Client: Which surface of my target, a UspA domain-containing protein from Archaeoglobales, does this minibinder cover?

The target is: MKVLVPLDFSKEAEKALEFAKKHGWSVIVLHVLEESMLEKVYPWFSKPGMDFKKFVEERLREVEKELEKYDAEKRIVKTGKCWKAIIETAEEEGVDMIVMTERGSGAVEMQEFVLGSCAEKVARHAKKPVLIVR

The starting binder is: QSLRLILYGSASSLELVLKVLEQLEETSSDKDKKKIKKAEKIVKELKKNGKKSNEKLKFEFEIE

Here is the predicted structure of the unmutated complex.
Amino acid sequence: MKVLVPLDFSKEAEKALEFAKKHGWSVIVLHVLEESMLEKVYPWFSKPGMDFKKFVEERLREVEKELEKYDAEKRIVKTGKCWKAIIETAEEEGVDMIVMTERGSGAVEMQEFVLGSCAEKVARHAKKPVLIVR
Amino acid sequence: QSLRLILYGSASSLELVLKVLEQLEETSSDKDKKKIKKAEKIVKELKKNGKKSNEKLKFEFEIE
């Protein structure tokens, strides 16, 4: 069985990875660099001589290095909306299932705003089965 | 401590849902296998009946 495990580097997200590996499944890990997070920092880099592209590229390299710490068959980084990137990657990689937690580290910061969480939208819109690990 | 699982699927993913349930069953305790087998029966009946592809499926398990 081949599964996609979205990660945000929190201990909670690691539960989904540990569960998938416990079952001996082939794991593809994905991190989504959220558009909303990049948009929040863009105004700070709008000055001449500041380079938003270089900031984003450096952030992508940092995330790729962080993903190397995980034992997985493949490690993918994408930018965009969390739930769209997850669903698109699941189709592109031909996984059998998406395995994720209901909440990530971002949920703690935006308590009331987690109601439209990534996991909820993935479960609602995915064509593949979605396993939520709590 | 127990682990809570929620499996979402649809009528269009019934074969994959069944595959997942069978793998969860294989590695589960005898107590938890009984719960998972009930879900497998439901999925097998839905496959057999050829029901609408737009229905959402949700199974909840608490496993140890």

Consultant: It covers the edge of the target's last strand, V130 to R134, and the largely hydrophobic patch beside it. The binder's first strand pairs with that edge through backbone hydrogen bonds, while its first helix lies across target M1, F19, H23, W25, D96, M97 and P129. All structures and outcomes here are computed predictions, not measurements.

Client: What happens with binder mutations L5F, I6L, K19S and Q23N? Originally L5 touches target F19 and V133, I6 meets I132 and R134, K19 forms a salt bridge with D96, and Q23 meets M1 and W25.

Consultant: The modelled interface deteriorates sharply. F5 adds target L131, but L6 leaves R134, S19 loses the salt bridge, and N23 keeps its hydrogen bond to W25 without lying against the ring. The shorter helix side chains may cost more than the strand gains.

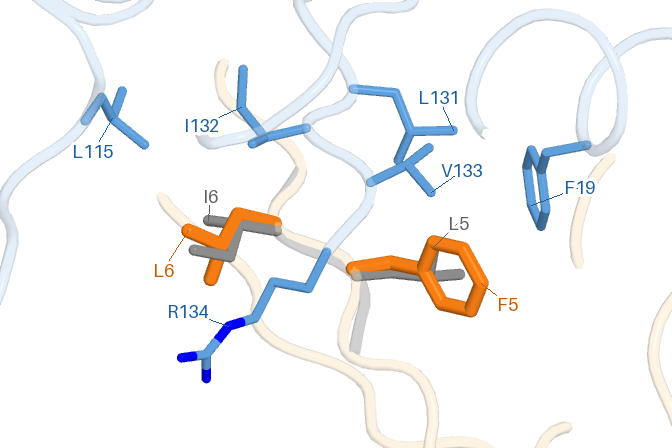
I6L and L5F near target F19 and L131 to R134, with old side chains gray, new ones orange and target residues blue. Only one of the repeated predictions is pictured each time, with dashes for its possible hydrogen bonds; only those that persist from model to model count as bonds in the text.

Client: And L3S, Y8R, K19R and L24V? Binder L3 and L24 rest on target F19, Y8 lies against A123 and I132, and K19 pairs with D96.

Consultant: There is a large deterioration in the modelled interface, and the mutant cannot be placed reliably. Its contacts are unknown, though removing so much hydrophobic surface is a plausible cause.

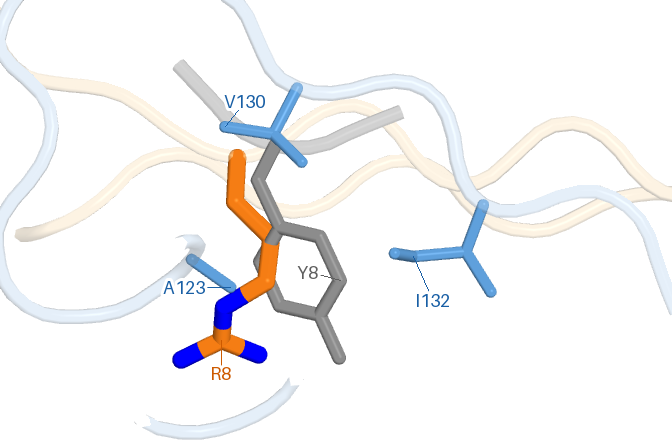
Y8R, overlaid on the earlier pose, near target A123, V130 and I132.

Client: What about I6L, L7Y, Y8L and L16A? The three strand residues run along target V130 to R134, and L16 covers target D96 and P129.

Consultant: The modelled interface becomes far worse. The binder shifts: Y7 takes over the backbone bond to target V130, L6 moves to L131, and L8 and A16 only graze the surface. The original side chains may together keep the strands aligned.

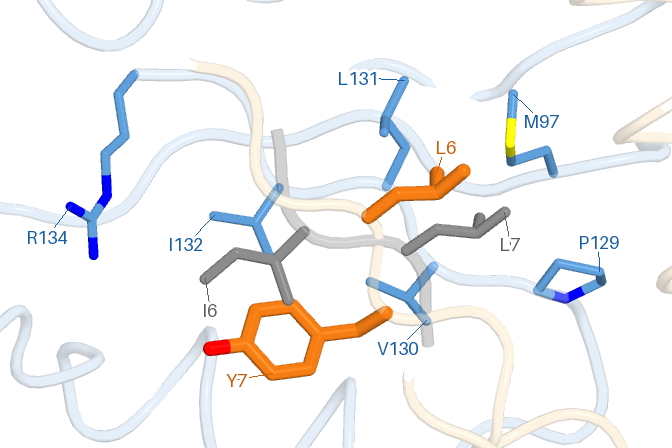
L7Y and I6L near target M97, P129 to I132, and R134.

Client: Take R4K, Y8A, K19M and Q23V. The original residues meet target R134, A123 and I132, M1 and D96, and M1 and W25, respectively.

Consultant: This mutant's interface deteriorates greatly in the model. K4 behaves like arginine, but A8 retains only its backbone bond, M19 cannot form the salt bridge, and V23 cannot hydrogen-bond to target W25. Strand pairing survives, suggesting it is insufficient alone.

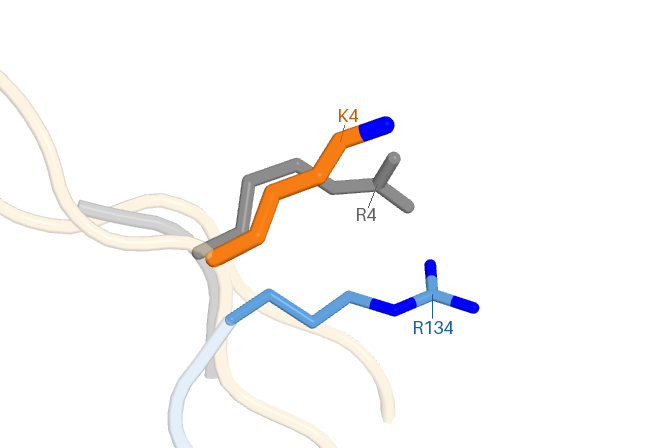
R4K beside target R134.

Client: How do L5I, Y8W, L16M and K19R fare? L5 sits on target F19 and V133, Y8 on A123 and I132, and both L16 and K19 reach D96.

Consultant: The modelled interface deteriorates. I5 and M16 keep the same partners, but W8 rests on target V130 instead of I132, and R19 misses D96 despite its positive charge. A new salt bridge from binder E60 to target R134 apparently fails to compensate.

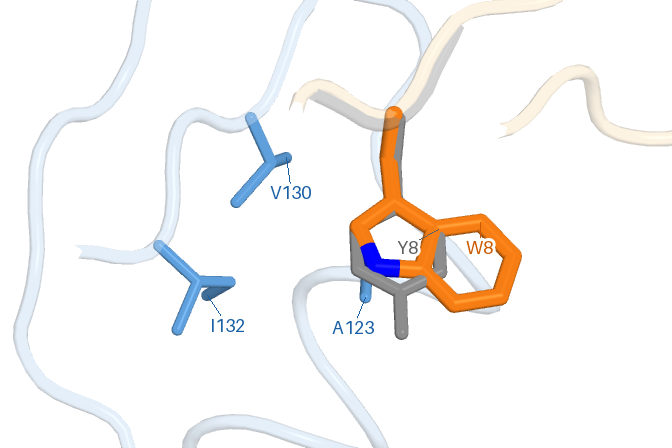
Y8W among target A123, V130 and I132.

Client: What of R4Y, I6W, Y8W and Q23W? R4 and I6 touch target R134, Y8 touches A123 and I132, and Q23 hydrogen-bonds to W25.

Consultant: The deterioration is severe, with no trustworthy binding arrangement predicted. Perhaps this surface cannot accommodate so many bulky rings at once.

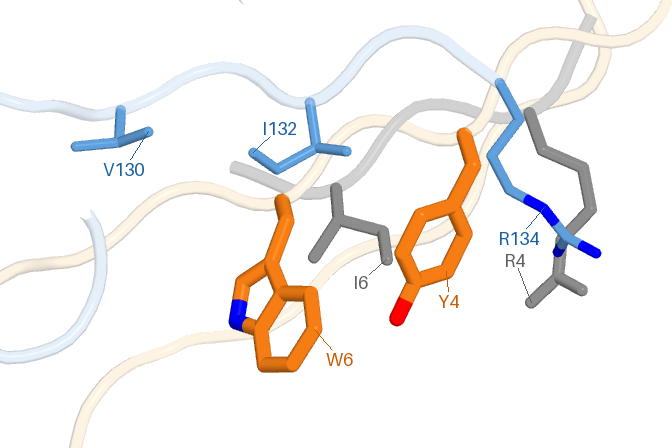
R4Y and I6W near target V130, I132 and R134.

Client: And R4H, I6F, L7F and L24Q? R4 and I6 lean on target R134, L7 on L131, and L24 on F19.

Consultant: The modelled interface worsens greatly. The strands still pair, but Q24 trades target F19 for H23, and the helix loses its D96 salt bridge and binder V17's contact with target P129. A polar residue at 24 may unsettle the helix, although the new rings could contribute.

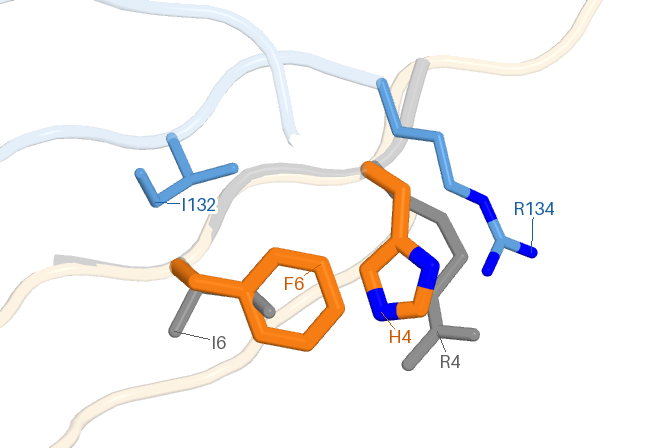
R4H and I6F beside target I132 and R134.

Client: Consider R4V, L7E, L16E and K56V. R4 pairs with target R134, L7 touches L131, L16 covers D96 and P129, and K56 skims the region around R124.

Consultant: A steep deterioration follows. The modelled binder moves, putting V4 on target L131 and E7 on A123, and the backbone bond to I132 disappears. Glutamate probably suits neither hydrophobic L131 nor acidic D96.

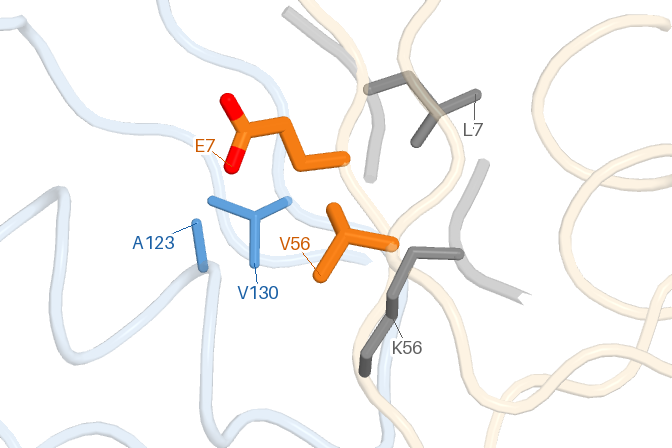
L7E and K56V near target A123 and V130, with the old binder overlaid on the new pose.

Client: What do I6T, L7I, L16T and T27I do? I6 touches target R134, L7 touches L131, L16 touches D96 and P129, and T27 hydrogen-bonds to H23.

Consultant: They make the modelled interface worse. T6 gains a hydrogen bond to target R134, but I27 loses the one to H23, and binder K19 loses its salt bridge. The helix's polar losses may outweigh the gain.

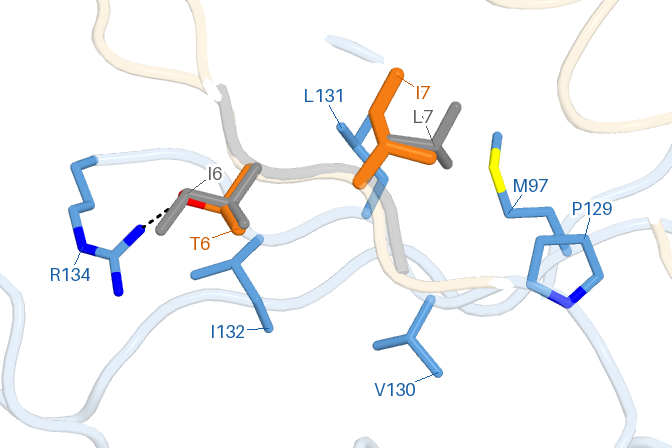
I6T and L7I near target M97, P129 to I132, and R134.

Client: What comes of R4E, L5K, L7M and S13E? R4 meets target R134, L5 meets F19 and V133, L7 meets L131, and S13 meets P129.

Consultant: The modelled interface deteriorates heavily, leaving no dependable placement from which to read contacts. Putting a charged lysine on the hydrophobic patch formed by target F19 and V133 is one possible cause.

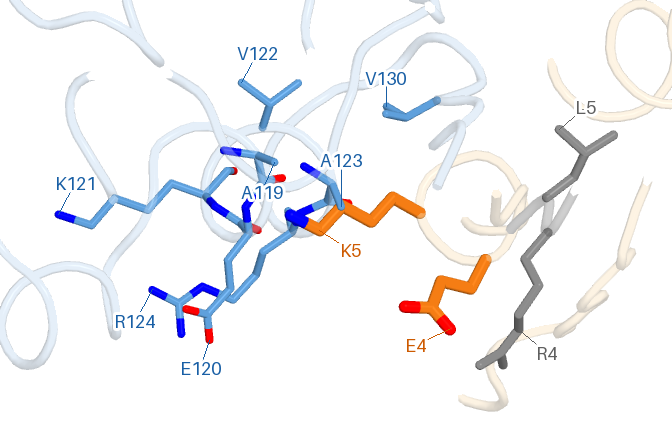
R4E and L5K, overlaid on the earlier pose, with target A119 to R124 and V130.

Client: How about I6T, S10R, V20A and S28G? I6 meets target I132 and R134, S10 grazes K127, V20 touches M1 and M97, and S28 has no lasting partner.

Consultant: The modelled interface improves, and all four mutations carry forward in the best design so far. R10 hydrogen-bonds to the backbone of target R124 and A126, T6 preserves strand pairing without leaning on R134, and A20 keeps M97 but leaves M1. Binder L24 gains target L131, while binder V17 leaves target P129. Arginine plausibly suits the exposed carbonyls where the target helix ends near R124, but its contribution is not isolated.

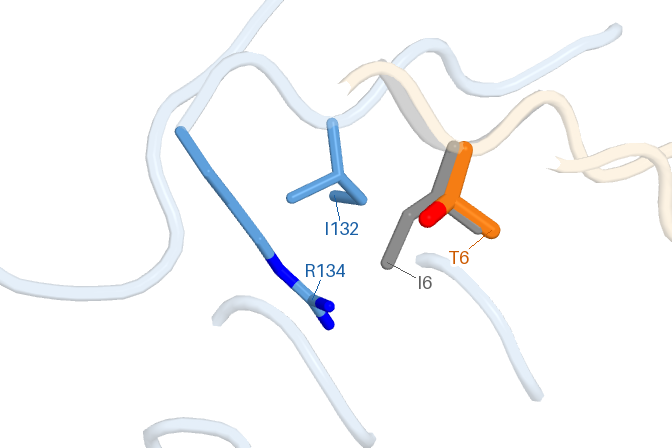
I6T beside target I132 and R134.

Client: From that design, what about R4P, K19A, A20V and E64N? R4 pairs with target R134, K19 meets M1 and D96, A20 touches M97, and E64 has no regular partner.

Consultant: The modelled interface deteriorates. P4 retains target R134 and V20 regains M1, but A19 gives up D96, and binder L24 leaves target L131. Either loss could be responsible.

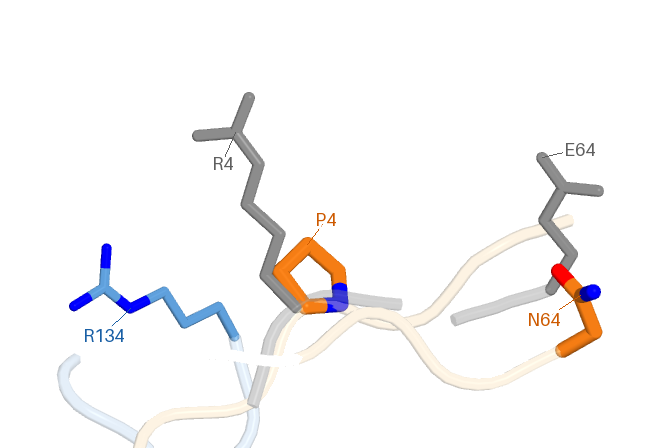
R4P and E64N with target R134.

Client: And L3V, R10Y, L16Q and V17I? L3 touches target F19 and V133, R10 bonds to R124 and A126, L16 covers D96 and P129, and V17 brushes P129.

Consultant: The modelled interface falls below that of the best design so far. V3 loses target V133, Q16 loses D96, and Y10 lies against A126 and K127 but hydrogen-bonds only to R124. These losses may together explain the deterioration.

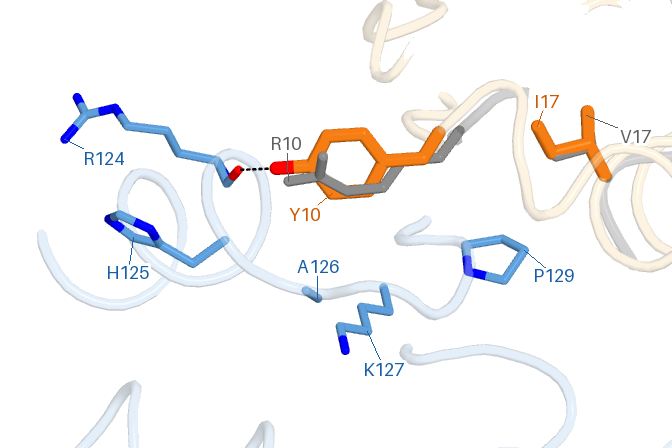
R10Y and V17I near target R124 to K127 and P129.

Client: What happens with L3T, L5I, D32Q and N54D? Both leucines contact target F19 and V133, while D32 and N54 make no consistent contact.

Consultant: The modelled interface improves, making this the best design so far. I5 spans target F19, L131 and V133, T3 keeps F19, and binder V17 regains target P129. Threonine and isoleucine favor strands, which may help, but L5I also appears in an earlier mutant that deteriorates, and contacts cannot explain any effect of Q32 or D54.

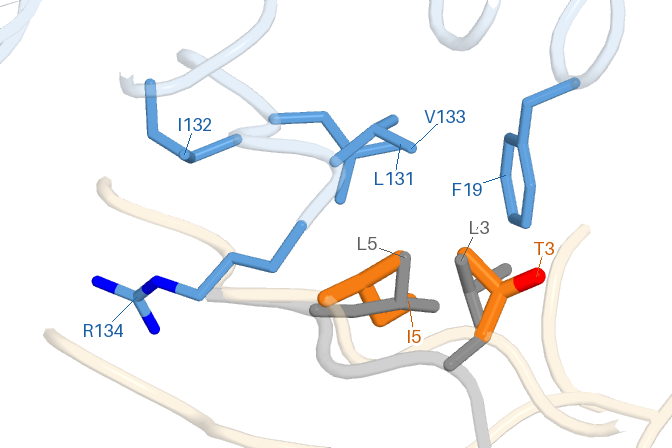
L5I and L3T near target F19 and L131 to R134.

Client: On that background, take I5L, T6I, R10I and L16V. I5 covers target F19, L131 and V133, T6 now hydrogen-bonds to R134, R10 bonds to R124, and L16 touches D96 and P129.

Consultant: The model shows a large deterioration. L5 and V16 keep their partners, but neither isoleucine can form a side-chain hydrogen bond. Binder S13 also loses its bond to target K127, and binder K19 its salt bridge, so the polar contacts seem to matter collectively.

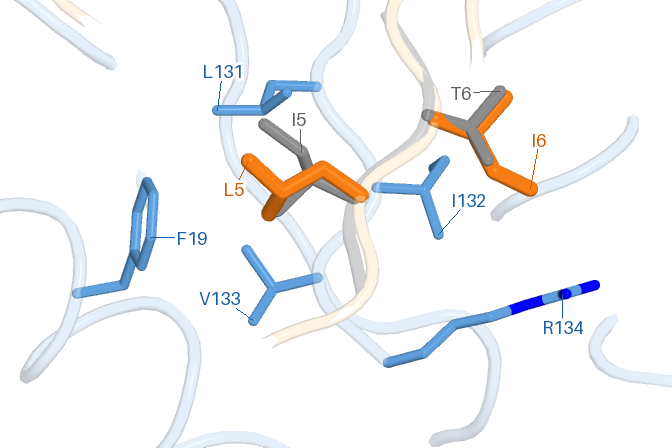
I5L and T6I near target F19 and L131 to R134.

Client: What of L7A, Q23D, I63A and E64I? L7 touches target L131, Q23 meets M1 and W25, I63 touches F19, and E64 makes a backbone hydrogen bond with K22.

Consultant: The modelled interface deteriorates drastically, and no convincing complex emerges. The alanines may strip hydrophobic support from the interface or from the binder's own fold.

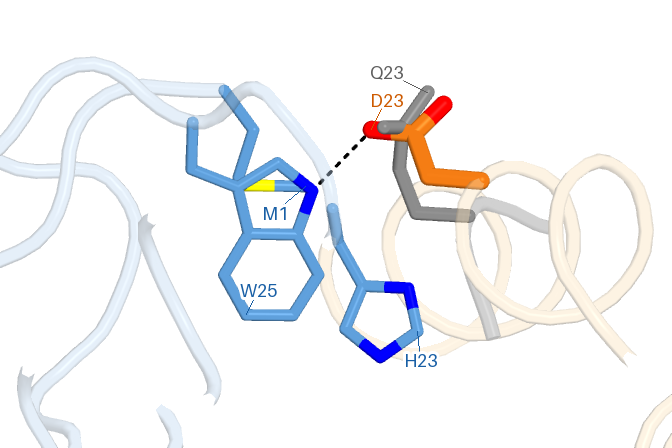
Q23D near target M1, H23 and W25.

Client: How do L16H, K19L, L24M and K56R fare? L16 covers target D96 and P129, K19 meets M1 and D96, L24 touches F19 and W25, and K56 grazes R124.

Consultant: They worsen the modelled interface. H16 keeps its partners and R56 stays peripheral, but L19 cannot pair with target D96's charge, and M24 exchanges target F19 for L131. The missing salt bridge is again a likely contributor.

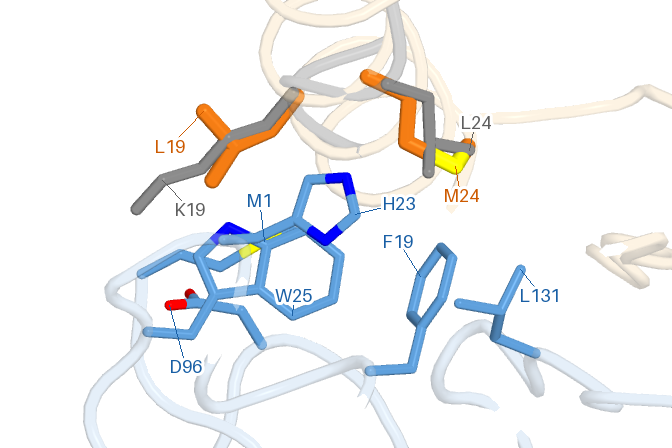
L24M and K19L among target M1, F19, H23, W25, D96 and L131.

Client: And R4A, I5V, L16F and E60R? R4 pairs with target R134, I5 covers F19, L131 and V133, L16 touches D96 and P129, and E60 has no stable partner.

Consultant: The modelled interface is essentially unchanged, so these mutations are not kept. A4 preserves the backbone bond, V5 keeps its partners, and F16 adds target K128. One positive charge leaves the vicinity of target R134 while R60 brings another, so the effects may cancel.

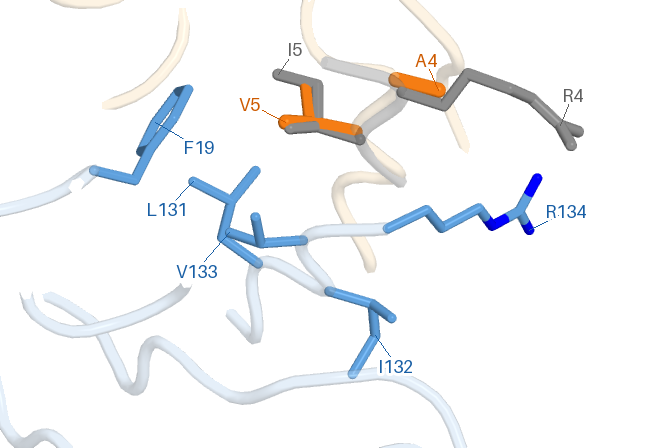
I5V and R4A near target F19 and L131 to R134.

Client: Which design is best overall?

Consultant: The one carrying L3T, L5I, I6T, S10R, V20A, S28G, D32Q and N54D. Its interface is confidently predicted and far better than the starting one.

Its sequence is: QSTRITLYGRASSLELVLKALEQLEETGSDKQKKKIKKAEKIVKELKKNGKKSDEKLKFEFEIE

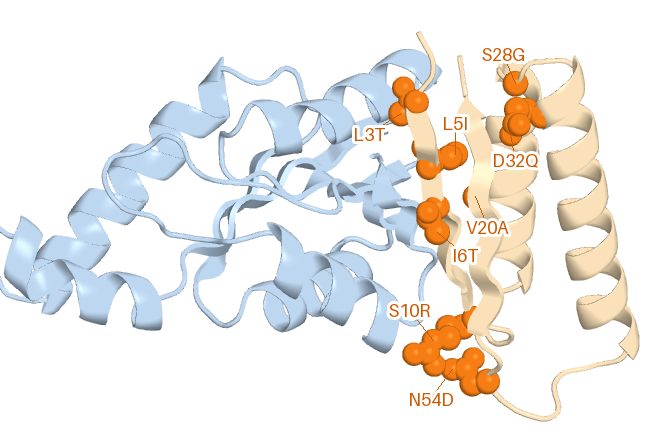
The final complex, with the target pale blue, the binder pale orange and side chains that differ from the start as orange spheres.

Client: What does this target want from a binder?

Consultant: Because the mutations come in groups, each preference is an inference. The predictions favor a strand whose backbone at positions 4, 6 and 8 pairs with target R134, I132 and V130. Hydrophobic binder I5 and L7 cover target F19, L131 and V133, supported by binder L24 and I63, while Y8 lies against target A123 and I132. On the helix, they favor a small residue at 20 and leucine, or possibly phenylalanine, at 16.

Around that core, they favor polar partners: binder T6 for target R134, R10 for the R124 backbone, K19 for D96, Q23 for W25 and T27 for H23. They disfavor charges at binder positions 5, 7 and 16, several new rings along the strand, replacing L7 or Y8, and losing the salt bridge to target D96.